A nanobody against a PepSY-like domain

The surface this nanobody covers is made mostly of β-strands and is rich in aspartate and glutamate, with a few basic and uncharged side chains among them. It belongs to a beta-lactamase-inhibitor-like PepSY-like domain-containing protein from Sutterella megalosphaeroides. All structures and binding effects described here come from computer modelling, and none has been measured.

The target sequence is: MADAVPEVVRAYVQTTFGDIPRIEWDFDEDTNTFEADFELAGDREVELRIRPDGTLFSAKEDVPASEIPEYVKAAALKEIPGARILGANKLTDRTGTVLWDVGLRATNNGRFYRNVRIPEQQLKR

The starting nanobody is: QVQLQESGGGLVQAGGSLRLSCAASGSIPRFRTMGWYRQAPGKQREFVAISKRRRIDYAGSVKGRFTISRDNAKNTVYLQMNSLEPEDTAVYYCNVEYLFDSYWGQGTQVTVSA

Structure prediction before any mutation:
């Protein structure tokens, strides 16, 4: 599998994430994309789907709570008041649109886990 | 649209075995992530087993007794449950993920009598 991955696809990962020592590769015939699974420092999982021409199809990145934008955390807490933010997945779709899938632990009705999706806001100037 | 159908639940005595199946249908791709969750009355849904690519993980409470497997050609995931205990009584749900979407079955009841 790894030897069948086009150089331009491998280059996307190297350019965007640096040298990654161990990447699990696969191919999704339904989207015609190469799938890359790997970990960044701190056991942060990254899942990418990359078109054969080297352009990104989708991304899913684990993001620790400390790196979640403050407006995202605020929006998530409005949805589930009193919850504790555990982290998020940063989701990038094929149009480049980013959603934050925030993981929370709610305590107001006992302990349970929820996810809330918050769109990334772009700055307007 | 993805449709999931679970089967194989039922009533069994403690120490017995059951095999659950979940077949995915519709205009669906080959799923990377398929798994099983369960929910006992009055409790939250909890993780049981997951198959992601070549990785397989289990909840500690079922490790060694339950085995997840899959048939990618049929888009089907299985859960072999051995040495069943009354605490395993729950509605069992299959779960599949594709891209950013998560799909759930309607659930199948497993009841383990003492």
């Amino acid at each position: 599998m790894a030897d069948a991955v086009p150089e331009v696809v491998r280059a996307y990962v190297q350019t965007t994430f640096g040298d990654i020592p161990r990447i699990e590769w696969d191919f999704d015939e339904d989207t015609n994309t190469f799938e890359a699974d790997f970990e960044l420092a701190g056991d942060r999982e990254v899942e990418l789907r990359i078109r054969p021409d080297g352009t990104l199809f989708s991304a899913k990145e684990d993001v620790p709570a400390s790196e979640i934008p403050e407006y995202v955390k605020a929006a998530a807490l409005k949805e589930i008041p009193g919850a504790r933010i555990l982290g998020a997945n940063k989701l990038t779709d094929r149009t480049g649109t980013v959603l934050w899938d925030v993981g929370l632990r709610a305590t107001n009705n006992g302990r349970f886990y929820r996810n809330v999706r918050i769109p990334e806001q772009q700055l307007k100037r | 649209q993805v449709q999931l159908q679970e089967s194989g639940g039922g009533l069994v005595q403690a120490g017995g075995s059951l095999r659950l199946s979940c077949a995915a249908s519709g205009s669906i791709p080959r799923f990377r992530t398929m798994g099983w969750y369960r929910q006992a009355p009055g409790k939250q849904r909890e993780f049981v087993a997951i198959s992601k690519r070549r990785r397989i993980d289990y909840a500690g409470s079922v490790k060694g007794r339950f085995t997840i497997s899959r048939d990618n050609a049929k888009n089907t995931v299985y859960l072999q449950m051995n040495s069943l205990e009354p605490e395993d009584t729950a509605v069992y749900y299959c779960n599949v993920e594709y891209l950013f979407d998560s799909y759930w079955g309607q659930g199948t009841q497993v009841t383990v009598s003492a």

Residues are numbered sequentially along each chain, without an antibody numbering scheme. At the start, the binder's R30 and R32 in CDR1 and K52 and R53 in CDR2 form salt bridges with target carboxylates, while CDR3 contributes Y98, L99 and F100. Each step mutates the working design, meaning the best one so far, and is judged against it.

Step 1 is Y98→I, in CDR3, where the tyrosine hydrogen-bonds to the target's D28. This is expected to reduce affinity greatly, and the model finds no convincing placement for the variant. Isoleucine has no polar group to offer a carboxylate, which may explain the loss.

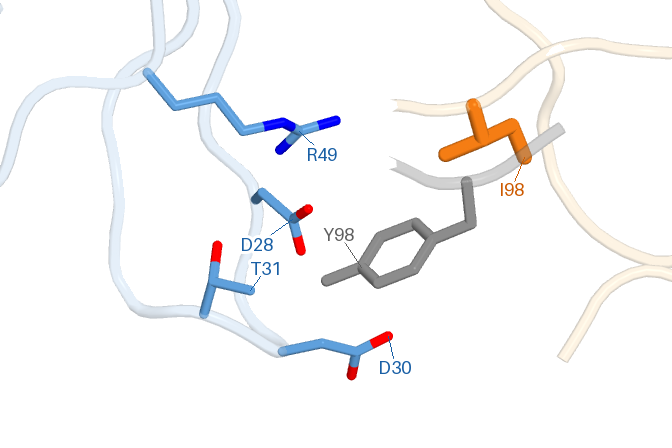
Y98→I near the target's D28, D30, T31 and R49, with the old side chain in gray, the new one in orange and target residues in blue. Here and below, any dashes link polar atoms that lie close in one sampled model; the discussion ignores those that don't recur across predictions.

Step 2 combines R32→Y/Y98→L/L99→T/F100→W. On the target, R32 pairs with E35 and D37, Y98 bonds to D28, L99 rests against R49, and F100 lies on S58, A59, L91, T92 and D93. A large reduction in affinity is predicted, again with no reliable binding geometry. Two salt bridges and a hydrogen bond lose the groups that made them, but the damage cannot be assigned to any one mutation.

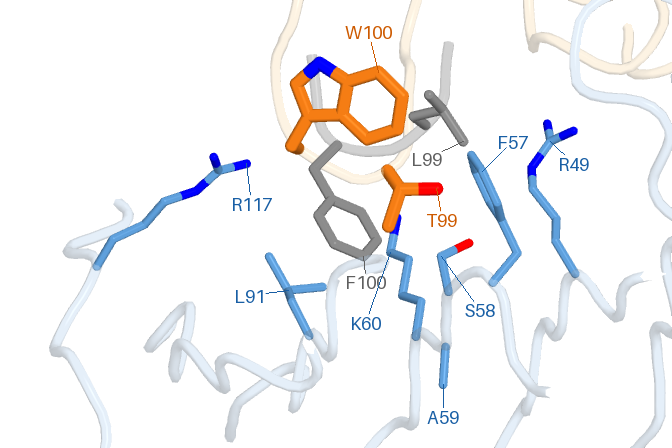
F100→W and L99→T, laid onto the earlier pose, with the target's R49, S58, A59, L91 and R117.

Step 3 makes F100→Y, adding a hydroxyl to the ring that covers the target's S58, A59 and L91 to D93. Affinity is expected to fall. The tyrosine hydrogen-bonds to the backbone of T92 and D93 but leaves S58 and A59, and the binder shifts, breaking its salt bridges from R32 to D37 and from K52 to E45. The new bonds seem to cost more elsewhere than they bring locally.

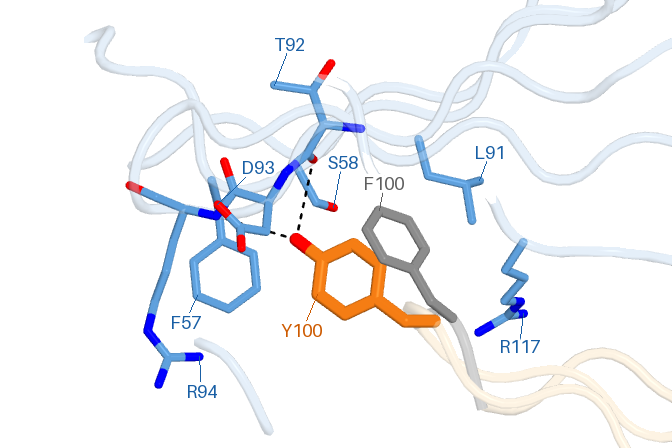
F100→Y beside the target's S58, L91, T92, D93 and R117.

Step 4 tries Y98→K, replacing the hydrogen bond donor to the target's D28 with a positive charge. The mutation is expected to reduce affinity. No dependable pose emerges, so the cause is unclear, but a positive charge near this aspartate is apparently not enough. The starting sequence remains the working design.

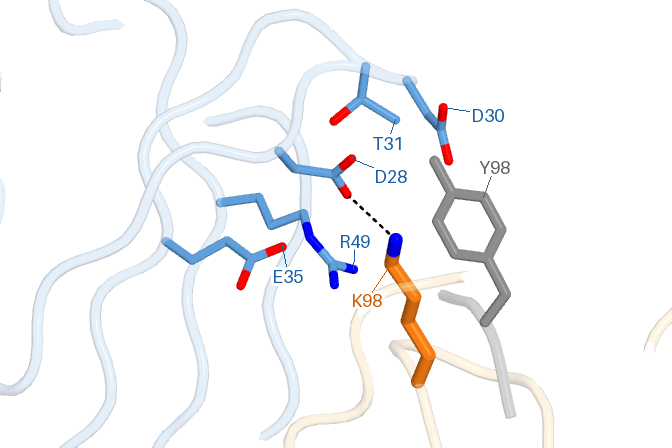
Y98→K with the target's D28, D30, T31, E35 and R49.

Step 5 introduces R54→Y/Y98→R/L99→G/P at position 100, the last of these being F100→P. R54, in CDR2, has no stable contact, while the three CDR3 residues meet the target at D28, at R49 and at the patch around S58 and T92. Together they are expected to enhance affinity, and this becomes the working design.

In a shifted pose, Y54 lies against the target's E24, D37, F38, E39 and E45 and makes several hydrogen bonds. R98 bridges D28 and E35, although it sits near the like-charged R49. The backbone of G99 bonds to E47, P100 rests on S58, T92 and D93, and the binder's T33 gains a hydrogen bond to the target's K60. Glycine and proline may help the loop present the arginine, but this step cannot separate the four contributions.

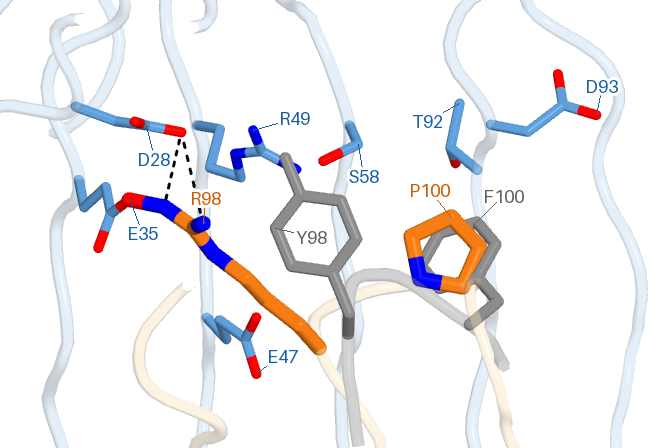
F100→P and Y98→R with the target's D28, E35, E47, R49, S58, T92 and D93.

Step 6 is the single reversion R98→Y, at the residue now bridging the target's D28 and E35. Predicted affinity drops sharply. The tyrosine hydrogen-bonds to D28 and leans on R49, but forms neither salt bridge. This isolates the value of R98 in the new loop: its broad, charged guanidinium group can engage two carboxylates, which probably outweighs any repulsion from R49.

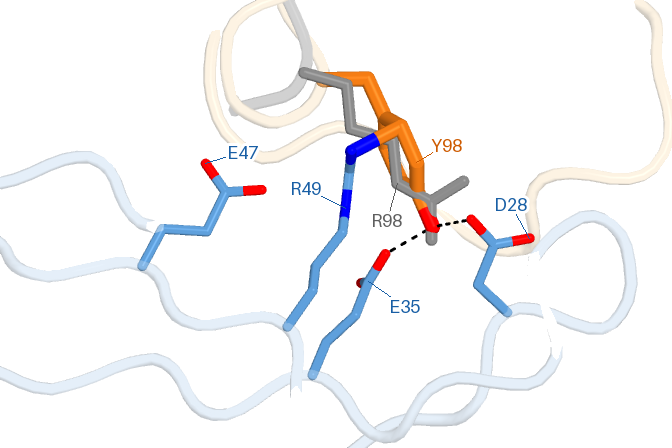
R98→Y among the target's D28, E35, E47 and R49.

Step 7 tests R30→L/R53→N/R98→Y/D101→S. In the working design, these arginines pair with the target's D26, E24, and D28 and E35, respectively, and the binder's D101 pairs with the target's R94. The set is expected to reduce affinity severely, and the model cannot settle on a complex. All four charged partners are gone, though R98→Y is already very costly alone, so we learn little about the others.

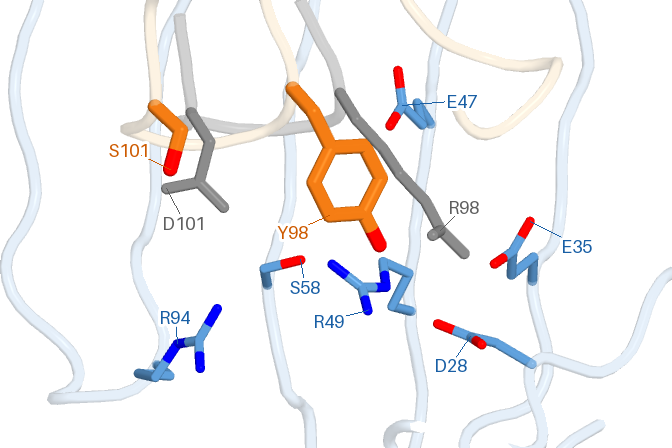
R98→Y and D101→S, laid onto the earlier pose, with the target's D28, E35, R49 and R94.

Step 8 pairs P29→S/K52→S. P29, in CDR1, has no lasting contact by now, while K52 lies against the target's E45 and forms a salt bridge with D62. An enhancement of affinity is expected, and both serines are carried forward. S29 stays off the target, S52 hydrogen-bonds to E45, and the binder's R30, R32 and R53 gain contacts with D28, D26 and E24. A short side chain at 52 may let the neighbouring arginines settle better, although a change in CDR1 flexibility could also contribute.

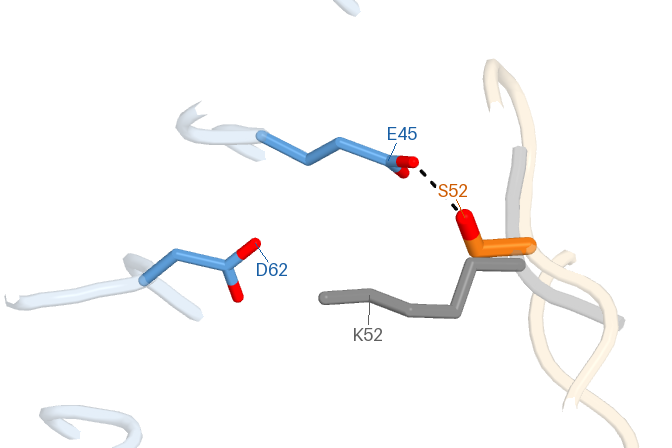
K52→S beside the target's E45 and D62.

Step 9 applies Y54→R/R98→K/G99→L/P100→F. These positions supply the tyrosine's broad contact around the target's E39, the salt bridges to D28 and E35, the backbone bond to E47 and the packing on S58, T92 and D93. Affinity is expected to suffer heavily, and no credible pose is found. The variant largely undoes step 5, and lysine at 98 does not rescue it.

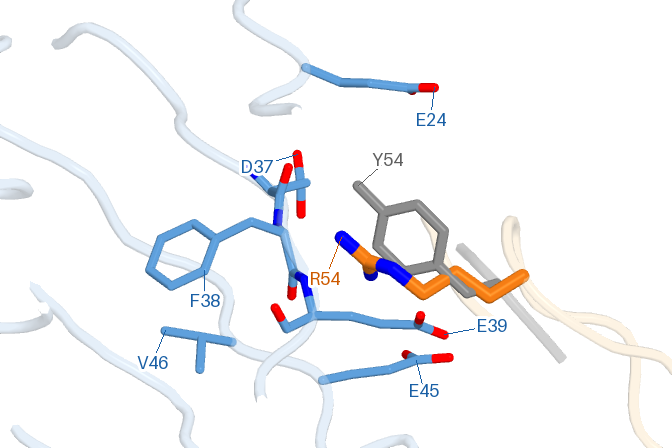
Y54→R with the target's E24, D37, F38, E39 and E45.

Step 10 is R55→P/P100→V. R55, in CDR2, pairs with the target's E45 and D62 and bonds to the backbone of D43, while P100 sits on S58, T92 and D93. The pair is expected to reduce affinity. The binder adopts a different pose, in which P55 has no steady partner and V100 touches the target's L91 and D93 and bonds through its backbone to R117. Losing the arginine's three interactions is a plausible cause, but the valine may share the blame.

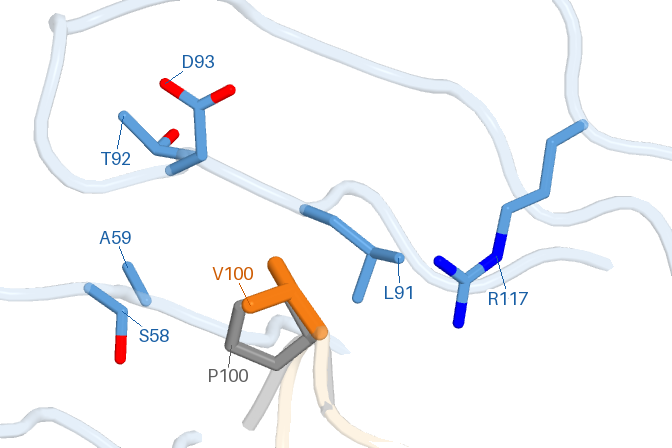
P100→V with the target's S58, A59, L91, T92, D93 and R117.

Step 11 makes R98→G, removing the side chain that pairs with the target's D28 and E35 and lies along R49. The predicted loss of affinity is large, and the variant has no well-defined pose. Relieving the like-charge contact evidently does not make up for the salt bridges, and a second consecutive glycine may also loosen the loop.

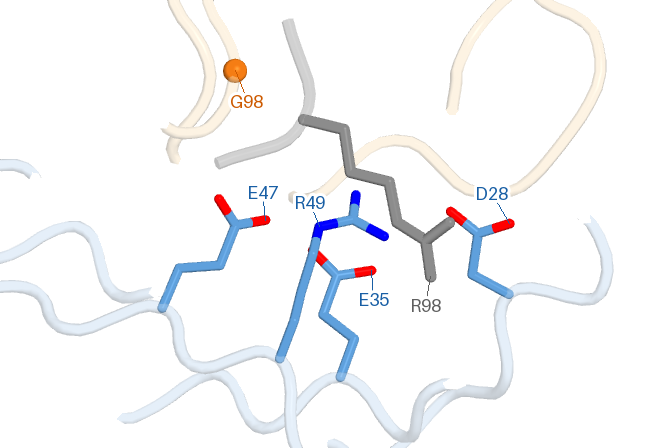
R98→G among the target's D28, E35, E47 and R49.

Step 12 is Y54→I. The tyrosine spans the target's E24, D37, F38, E39 and E45, with hydrogen bonds to the backbone of D37 and F38. This mutation is expected to enhance affinity, and it joins the working design. Isoleucine makes a smaller contact, on E39, D43 and E45, and the binder's R53 gains a salt bridge to E39. A compact side chain probably packs on the carbon portions of these acids while leaving room for its neighbour.

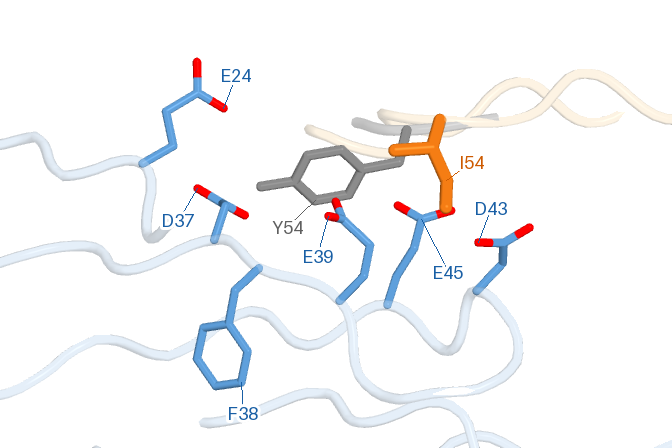
Y54→I with the target's E24, D37, F38, E39, D43 and E45.

Step 13 restores two starting residues with S52→K/I54→R. The serine bonds to the target's E45, and the isoleucine rests on E39, D43 and E45. The model predicts a steep reduction in affinity. K52 pairs with D62 and R54 with E39, but the binder's R53 loses E39. With positions 52 through 55 all positive, the side chains may repel one another and compete for the same acids.

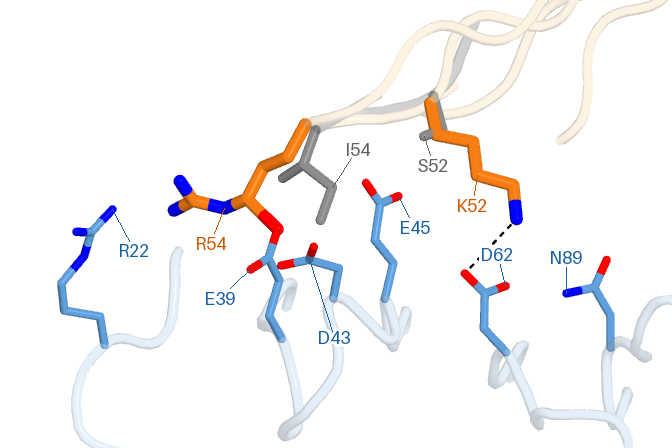
I54→R and S52→K near the target's E39, D43, E45 and D62.

Step 14 combines S52→R/I54→R/R98→Y/P100→F. The old residues hold the target at E45, around E39, at D28 and E35, and around T92. Much lower affinity is expected. In a shifted pose, F100 recovers its original contacts, but R52, R54 and Y98 only graze the target, and the binder's T33 loses its bond to K60. The phenylalanine's packing appears unable to offset these losses.

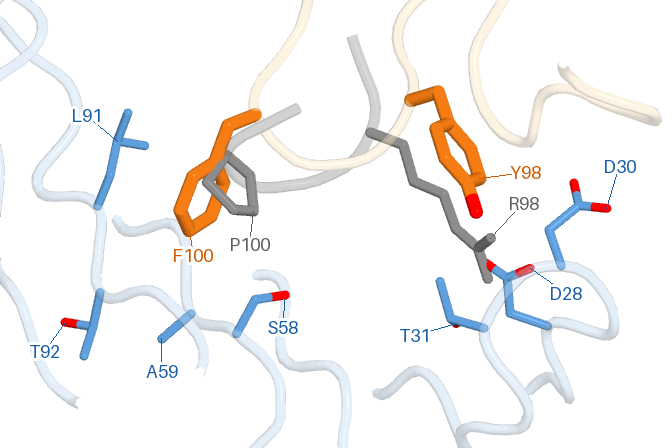
P100→F and R98→Y with the target's D28, D30, T31, S58, A59, L91 and T92.

Step 15 tries R30→V/I54→S/R98→Q/S102→D. R30 now pairs with the target's D26, E29 and E35, I54 lies on E39, D43 and E45, R98 bridges D28 and E35, and S102 just brushes R117. These mutations are expected to reduce affinity drastically, and no trustworthy complex forms. Removing two arginines and adding an aspartate probably suits this acidic face poorly, though the individual effects are unresolved.

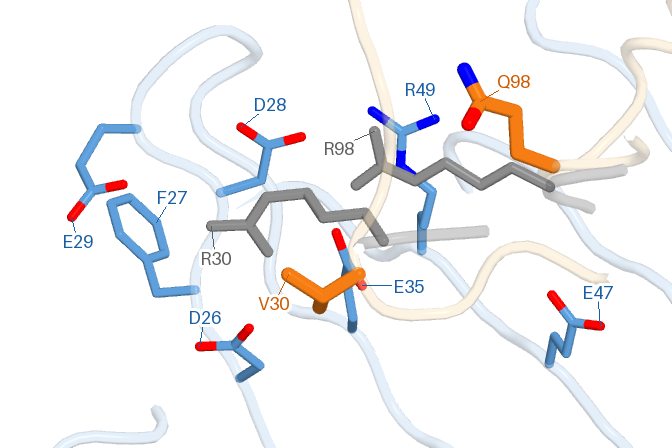
R30→V and R98→Q, laid onto the earlier pose, with the target's D26, D28, E29, E35 and R49.

Step 16 is R32→N, in CDR1, where the arginine pairs with the target's E35 and D37 and lies against E47. Here the expected reduction in affinity is large. Asparagine makes only a hydrogen bond to E47, and the binder's R30 loses its contacts with D26, F27 and D28. R32 thus seems both to bind the acids directly and to position the rest of its loop.

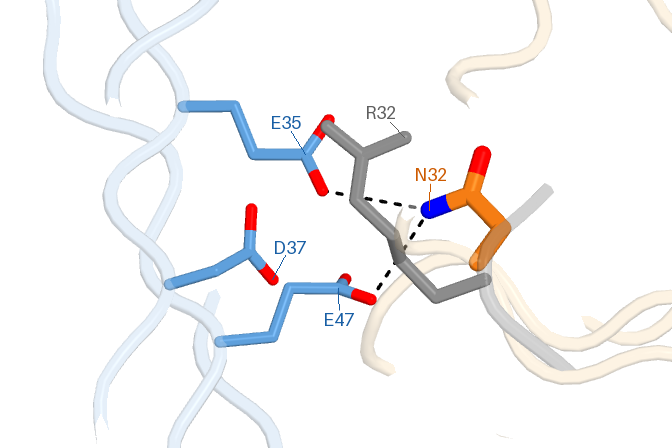
R32→N with the target's E35, D37 and E47.

The best design overall is the one from step 12, carrying P29→S/K52→S/R54→I/Y98→R/L99→G/F100→P. Its interface is modelled with confidence, and its predicted affinity is far above that of the start.

Its sequence is: QVQLQESGGGLVQAGGSLRLSCAASGSISRFRTMGWYRQAPGKQREFVAISSRIRIDYAGSVKGRFTISRDNAKNTVYLQMNSLEPEDTAVYYCNVERGPDSYWGQGTQVTVSA

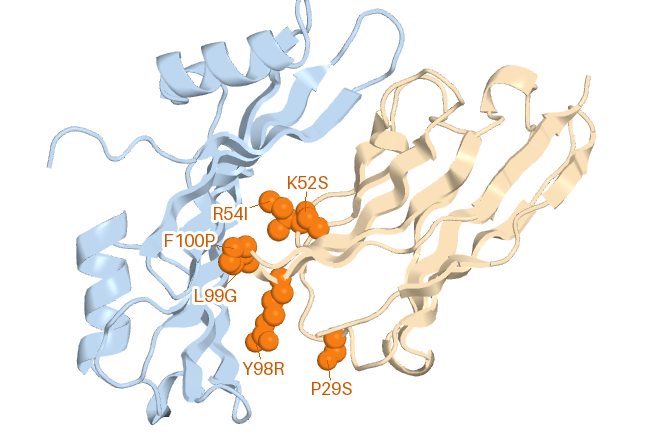
The whole final complex, with the target in pale blue, the binder in pale orange and the side chains that differ from the start as orange spheres.

For this target, the predictions favor arginines placed where each can reach several carboxylates. Single mutations make the clearest case for the binder's R98, facing D28 and E35, and R32, facing E35 and D37. R30 on D26, E29 and E35, R53 on E24 and E39, and R55 on E45 and D62 extend the pattern, though these were only mutated in combinations. Between the CDR2 arginines, the preference is for compact, uncharged residues: serine at 52 to bond with the target's E45, and isoleucine at 54 to pack on E39, D43 and E45. In CDR3, glycine at 99 and proline at 100 accompany R98 in the favored loop, meeting the target's E47 and its S58, T92 and D93 patch.

The predictions argue against replacing R32 or R98, against counting on lysine to do the work of arginine at 98, and against filling CDR2 with positive charge. They also warn against judging a mutation by its own contacts, since a new hydrogen bond or salt bridge can come at the expense of its neighbours.